The target is N-acetyltransferase GCN5 from Bacillota.

Target sequence: MIKLETERLIIRDHVEEDIHSLHKLISDEKVMYYLPEIKTKSLDESMENLYEGIKESKLENRTKYYFGIVLKESNEYVGEIGYTVLFDSPEGKVVNLGYFILPEFWGKGFTSEAAKEVINYAFKQGDVIKVETGCIKDNAASEKVMKSIGMIKEGEFKKHVLLNSRLYDRVEYRLLKEEWI

Starting minibinder: GYKASSLRIFPIGDDAILIAKAEDLDTGVLGRIIVVIENGKIKVFFYDFEKGELSEVPPEDVDDVLRQVEELKQ

Here is the predicted structure of the unmutated complex.
């Protein structure tokens, strides 16, 4: 079981007790607006998501690192952060970083604080050599997080994402292990 | 059938999830019984620790599982 700490946060593998908070998070219309493929529509779908994450956390050949973010002070569940292994090579792993925070915790710097620690774990302990993340260009909040943690824009893809019958531009950011201080 | 123990209850407004330690009595496999109560409807699942798979409890076993879960609430 992975457990990381920052000044204000605990970032750790999900447990069964997270079911209520996780369901609130991944079924939320505002949180999941740009992520319809992740959004759940029922409690049992969120339960399936939770148990898949718990299963992954016990695998020796783990490829999905989905952590709960918890406030140290109050033990409140803030959101989820983590990464998926895209490539596993002799040179190391390339991963995709993702994050979502409950609306009541927006604007407090929690996402950036958590992301820095997860990236540090990935590079120092996780055999990762490259972190990628991207979003729809209109999702300025997500792009702001990417910039705040020192990621570098690698590309912009015009009319690349279909969402609600409209085409949107996508931006992609990267961070290489040698760029991480 | 199934044998359940050690119940935990997660209330979510008017809904709930109940989770118990479980054994599949036909196979001897350990896992979890998960009872989902949503919008007045009940679904019952078994999570198989060996296969890492979630499946619905067969209709013929549901009443016995719910009876065990109710006893464990005491």
């Amino acid at each position: 079981m992975i457990k990381l700490e920052t000044e204000r946060l605990i970032i750790r593998d999900h447990v069964e007790e997270d079911i209520h908070s996780l369901h609130k998070l991944i079924s939320d219309e505002k949180v999941m607006y740009y992520l319809p493929e992740i959004k759940t529509k029922s409690l049992d779908e969120s339960m399936e998501n939770l148990y898949e994450g718990i299963k992954e956390s016990k695998l020796e050949n783990r490829t999905k690192y989905y952590f709960g973010i918890v406030l140290k002070e109050s033990n409140e569940y803030v959101g989820e952060i983590g990464y998926t292994v895209l490539f596993d090579s002799p040179e190391g792993k390339v991963v995709n970083l993702g994050y979502f925070i409950l609306p009541e915790f927006w604007g407090k710097g929690f996402t950036s604080e958590a992301a820095k620690e997860v990236i540090n774990y990935a590079f120092k302990q996780g055999d990762v050599i490259k972190v990628e993340t991207g979003c729809i260009k209109d999702n300025a909040a997500s792009e702001k997080v990417m910039k705040s943690i020192g990621m570098i824009k690698e590309g912009e893809f015009k009319k690349h994402v279909l969402l609600n019958s409209r085409l949107y531009d996508r931006v992609e950011y990267r961070l290489l292990k040698e760029e991480w201080i | 059938g199934y044998k359940a123990s050690s119940l935990r209850i997660f209330p979510i407004g008017d809904d709930a999830i109940l989770i118990a330690k479980a054994e599949d009595l036909d196979t001897g496999v350990l896992g979890r019984i998960i009872v989902v109560i949503e919008n007045g409807k009940i679904k019952v699942f078994f999570y198989d620790f060996e296969k890492g798979e979630l499946s619905e409890v067969p209709p013929e076993d549901v009443d016995d599982v719910l009876r065990q879960v109710e006893e464990l609430k005491q």

Every structure and binding effect described here is computed rather than measured.

The I37G/Y47H mutant of the binder is predicted to lose much of its affinity. In the starting design, Y47 lies against target Y51, while I37 only grazes target L43. The mutant cannot be placed reliably on the target. Glycine may weaken its strand, and histidine offers a smaller, more polar ring, but their effects cannot be separated.

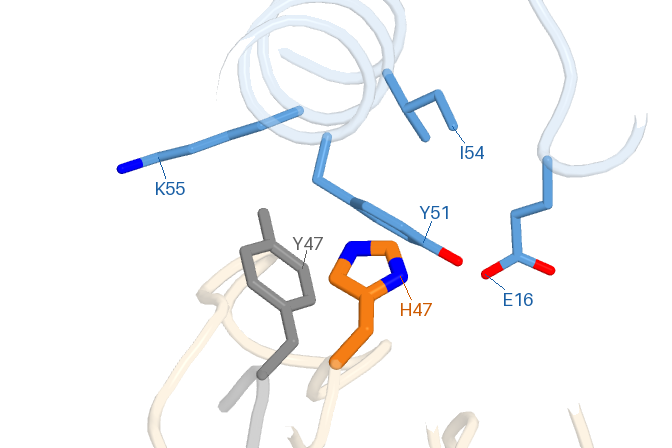
Y47H with target E16, Y51, I54 and K55, showing the old side chain in gray, the new one in orange and target residues in blue. These views use one predicted model apiece and draw its polar contacts as dashes; the text follows the consensus of the predictions, so the two can differ.

For L54Y, the predicted call is worse than the start. Binder L54 rests on target M47 and E48, and tyrosine keeps both partners. The contacts alone do not explain the loss, though a bulky ring may fit less comfortably than leucine.

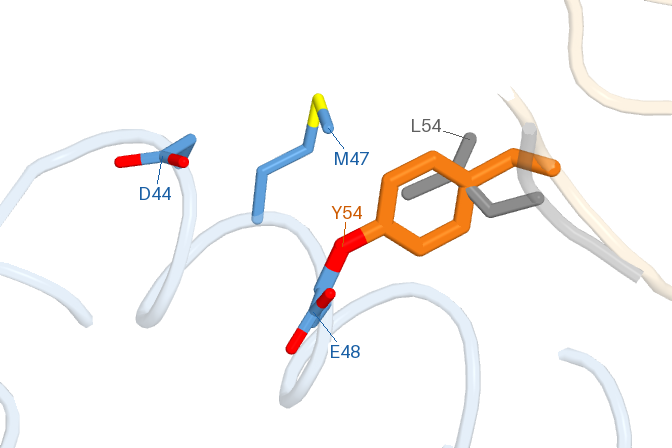
L54Y beside target D44, M47 and E48.

I19L and I34F are evaluated together, and the result is modelled as a far looser binder than the running best. Binder I19 originally meets target E16, and binder I34 meets target M47 and Y51. No dependable pose emerges for the mutant. Both replacements are hydrophobic, which suggests that shape or strand preference matters at one or both positions.

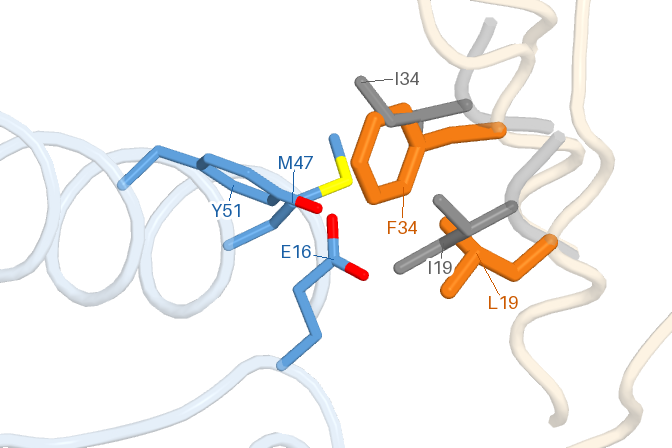
I19L and I34F with target E16, M47 and Y51.

Against this target, the I17T/E38K mutant is expected to be a much worse binder than the running best. Binder I17 touches target I19 and L43, while binder E38 lies against target S42 and L43. The replacements make a hydrophobic contact more polar and reverse a charge, and the mutant has no convincing bound arrangement.

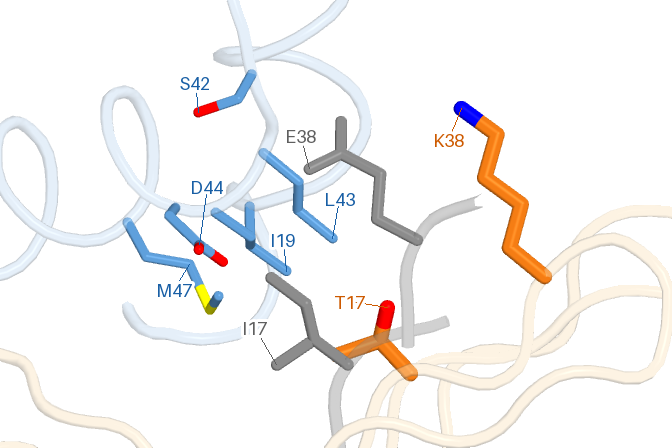
I17T and E38K among target I19, S42, L43, D44 and M47.

With E38K alone, the binder is predicted to hold the target far less firmly, again without a reliable pose. Binder E38 sits near the like charge of target D44, so lysine might seem the better partner. However, E38 also hydrogen-bonds to the backbone of target L43. Lysine cannot accept such a bond, whose loss probably outweighs any relief of repulsion.

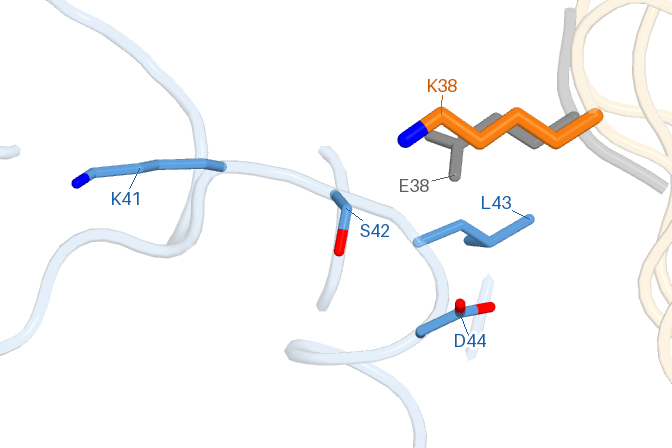
E38K beside target K41, S42, L43 and D44.

The I17M/R32Y mutant suffers a large loss of computed affinity. Binder R32 forms a salt bridge with target E16 that tyrosine cannot reproduce, and methionine changes the shape offered to target I19 and L43. The mutant's placement is too uncertain to show new contacts, and either replacement could contribute.

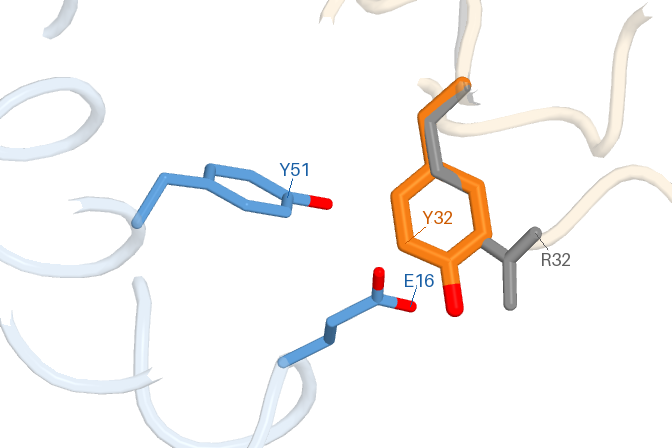
R32Y, laid onto the earlier design's pose, with target E16 and Y51.

For Y47F, the predicted call is better, and this mutant becomes the running best. Both the old ring and the new one lie against target Y51. The hydroxyl therefore appears dispensable, and removing it may lower the cost of shielding the ring from water.

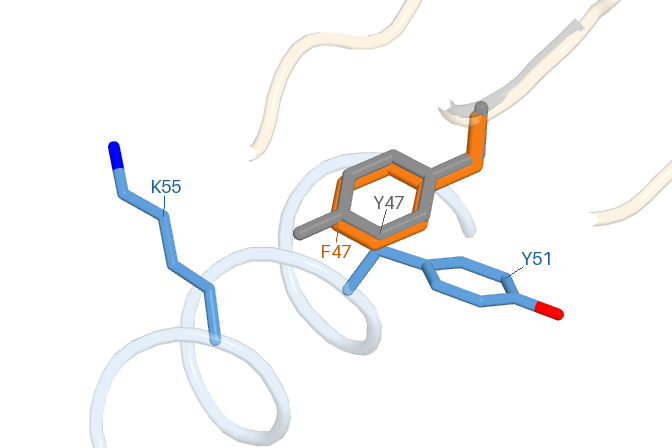
Y47F beside target Y51 and K55.

D15L and I17M are evaluated on the Y47F design, giving a predicted binder much looser than the running best. Binder D15 only brushes target L43, whereas binder I17 here meets target I19, L43 and M47. Added hydrophobic surface might seem to suit this patch, but no trustworthy pose results, so the contacts cannot assign the loss.

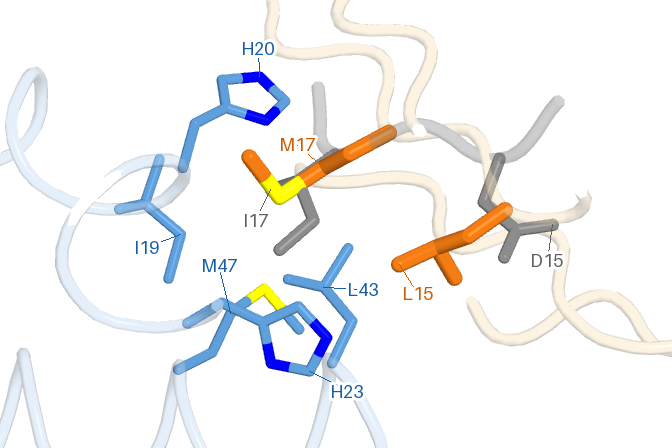
D15L and I17M with target I19, H20, H23, L43 and M47.

The I12V mutant is expected to bind the target less well than the running best. Valine still touches target H20 and L43, as isoleucine does, but with one carbon fewer it probably fills the space less completely. Elsewhere, binder F45 loses its contact with target D44.

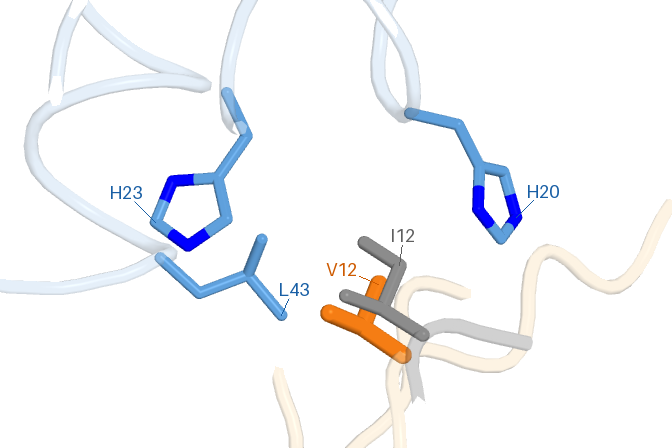
I12V beside target H20, H23 and L43.

With G52L, the modelled binder holds the target far more firmly. Glycine, in the binder's sixth strand, scarcely reaches target K55, whereas leucine lies against both K55 and K58. Lysine carries a long hydrocarbon stem beneath its charge, and leucine plausibly uses these stems to extend the nonpolar interface. G52L joins Y47F in the running best.

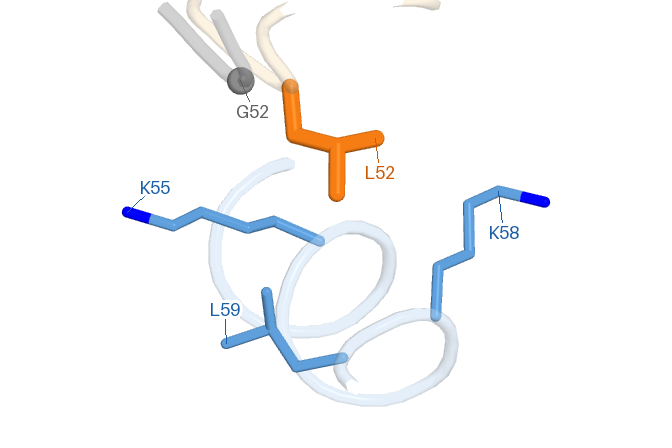
G52L with target K55, K58 and L59.

The I17M mutant of this design loses predicted affinity. Isoleucine contacts target I19, L43 and M47, while methionine keeps I19 and M47 but gives up L43. Binder V36 gains a contact with target M47, apparently without making up the difference. A compact, branched side chain seems to suit the patch better than a long, flexible one.

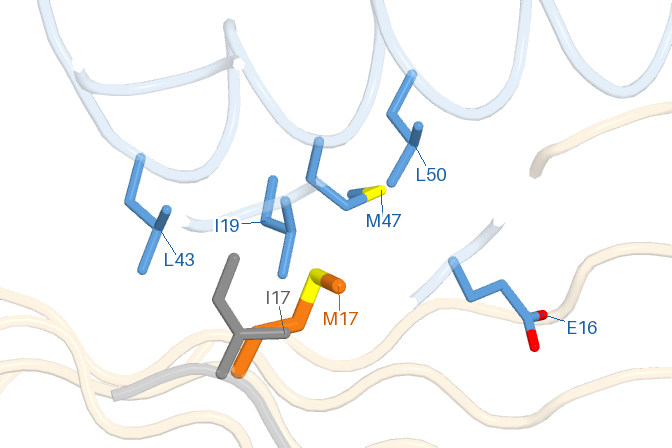
I17M among target E16, I19, L43, M47 and L50.

For R8Q, the computed call is worse. Binder R8 rests against target E16 and forms salt bridges with both E16 and E17. Glutamine makes just a hydrogen bond to target E17, which suggests that a neutral polar group cannot stand in for a positive charge beside this acidic pair.

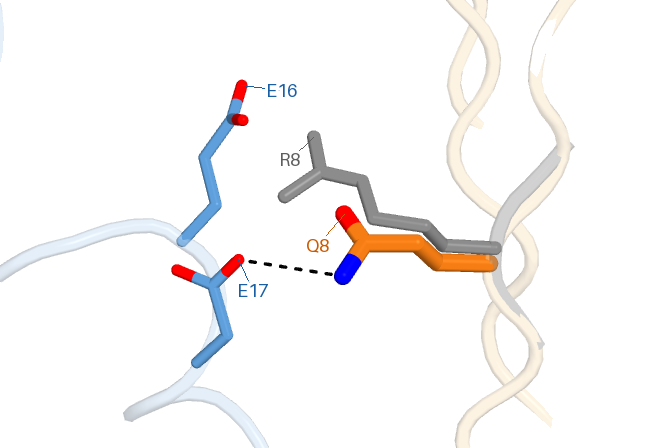
R8Q beside target E16 and E17.

I17V and K21D are evaluated together, and the result is predicted to be a tighter binder than the running best. Valine retains target I19 and L43 but leaves M47, which binder V36 now contacts, and binder L52 gains target L59. Neither lysine nor aspartate at binder position 21 has a steady partner on the target. The gain may reflect resettled packing or an indirect effect of charge, so neither replacement can be credited alone. Both are carried forward.

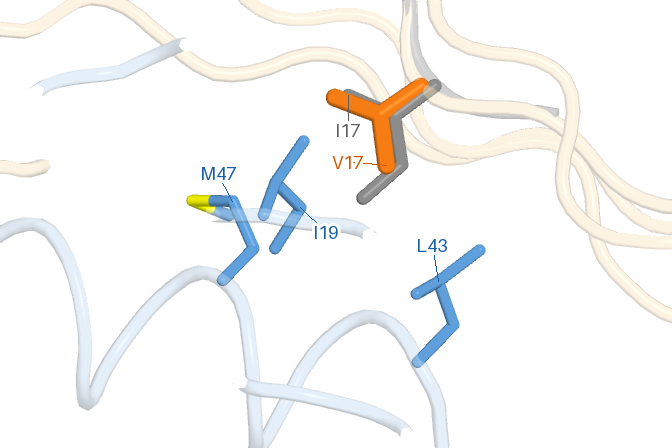
I17V with target I19, L43 and M47.

Toward this target, the R8L/I34L mutant is modelled as a far worse binder than the running best. Leucine at position 8 gives up the salt bridges to target E16 and E17 and finds no lasting contact. Leucine at position 34 keeps target M47 and Y51, while binder L52 trades target L59 for K55. Lost charge pairing is a likely contributor, in keeping with R8Q, although I34L may add to the damage.

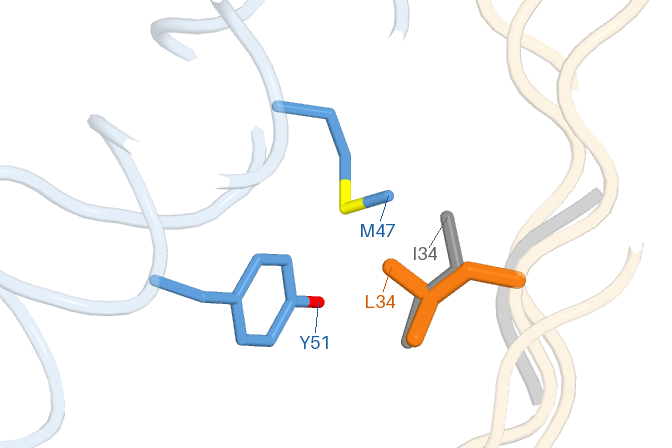
I34L beside target M47 and Y51.

With D26E, the binder is predicted to hold the target about as firmly as before. This binder loop position makes no steady target contact with either side chain, and its charge is unchanged, so little effect is unsurprising. The replacement is not kept.

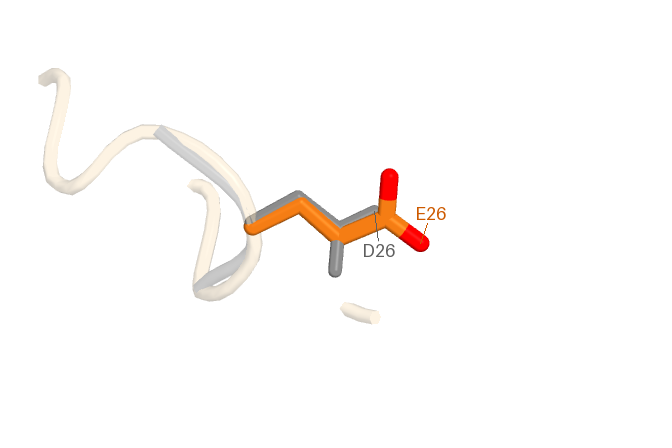
D26E, with no target residue close enough to be drawn.

The best design overall carries I17V, K21D, Y47F and G52L. It is predicted to bind far better than the start, with a confidently modelled interface.

Final sequence: GYKASSLRIFPIGDDAVLIADAEDLDTGVLGRIIVVIENGKIKVFFFDFEKLELSEVPPEDVDDVLRQVEELKQ

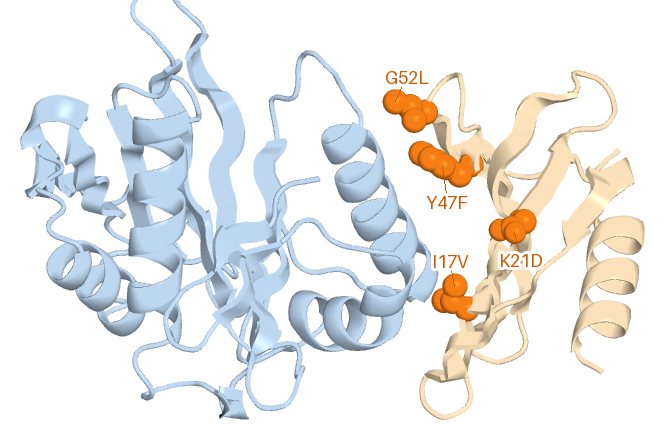
The whole final complex, with the target in pale blue, the binder in pale orange and the side chains that differ from the start as orange spheres.

The predictions favor a binder whose strands lay a closely fitted hydrophobic face across the target's helices. Binder F10, I12, V17, I34, V36, F45 and L54 cover the patch formed by target I19, L43, M47 and Y51. Isoleucine is preferred to valine at position 12, a β-branched hydrophobic residue to methionine at 17, and leucine to tyrosine at 54. Phenylalanine at 47 suits target Y51 and K55. Leucine at 52, the source of the largest single predicted gain, extends the face to target K58 and L59.

Around this face, the predictions favor positive side chains opposite the target's acids: binder R8 with E16 and E17, binder R32 with E16, and binder K43 with D44, although only R8 is tested alone. Binder E38 is best kept for its hydrogen bond to the backbone of target L43, despite the nearby negative charge. The changes to avoid are neutralizing position 8, reversing the charge at 38, and treating hydrophobic residues of different shapes as interchangeable.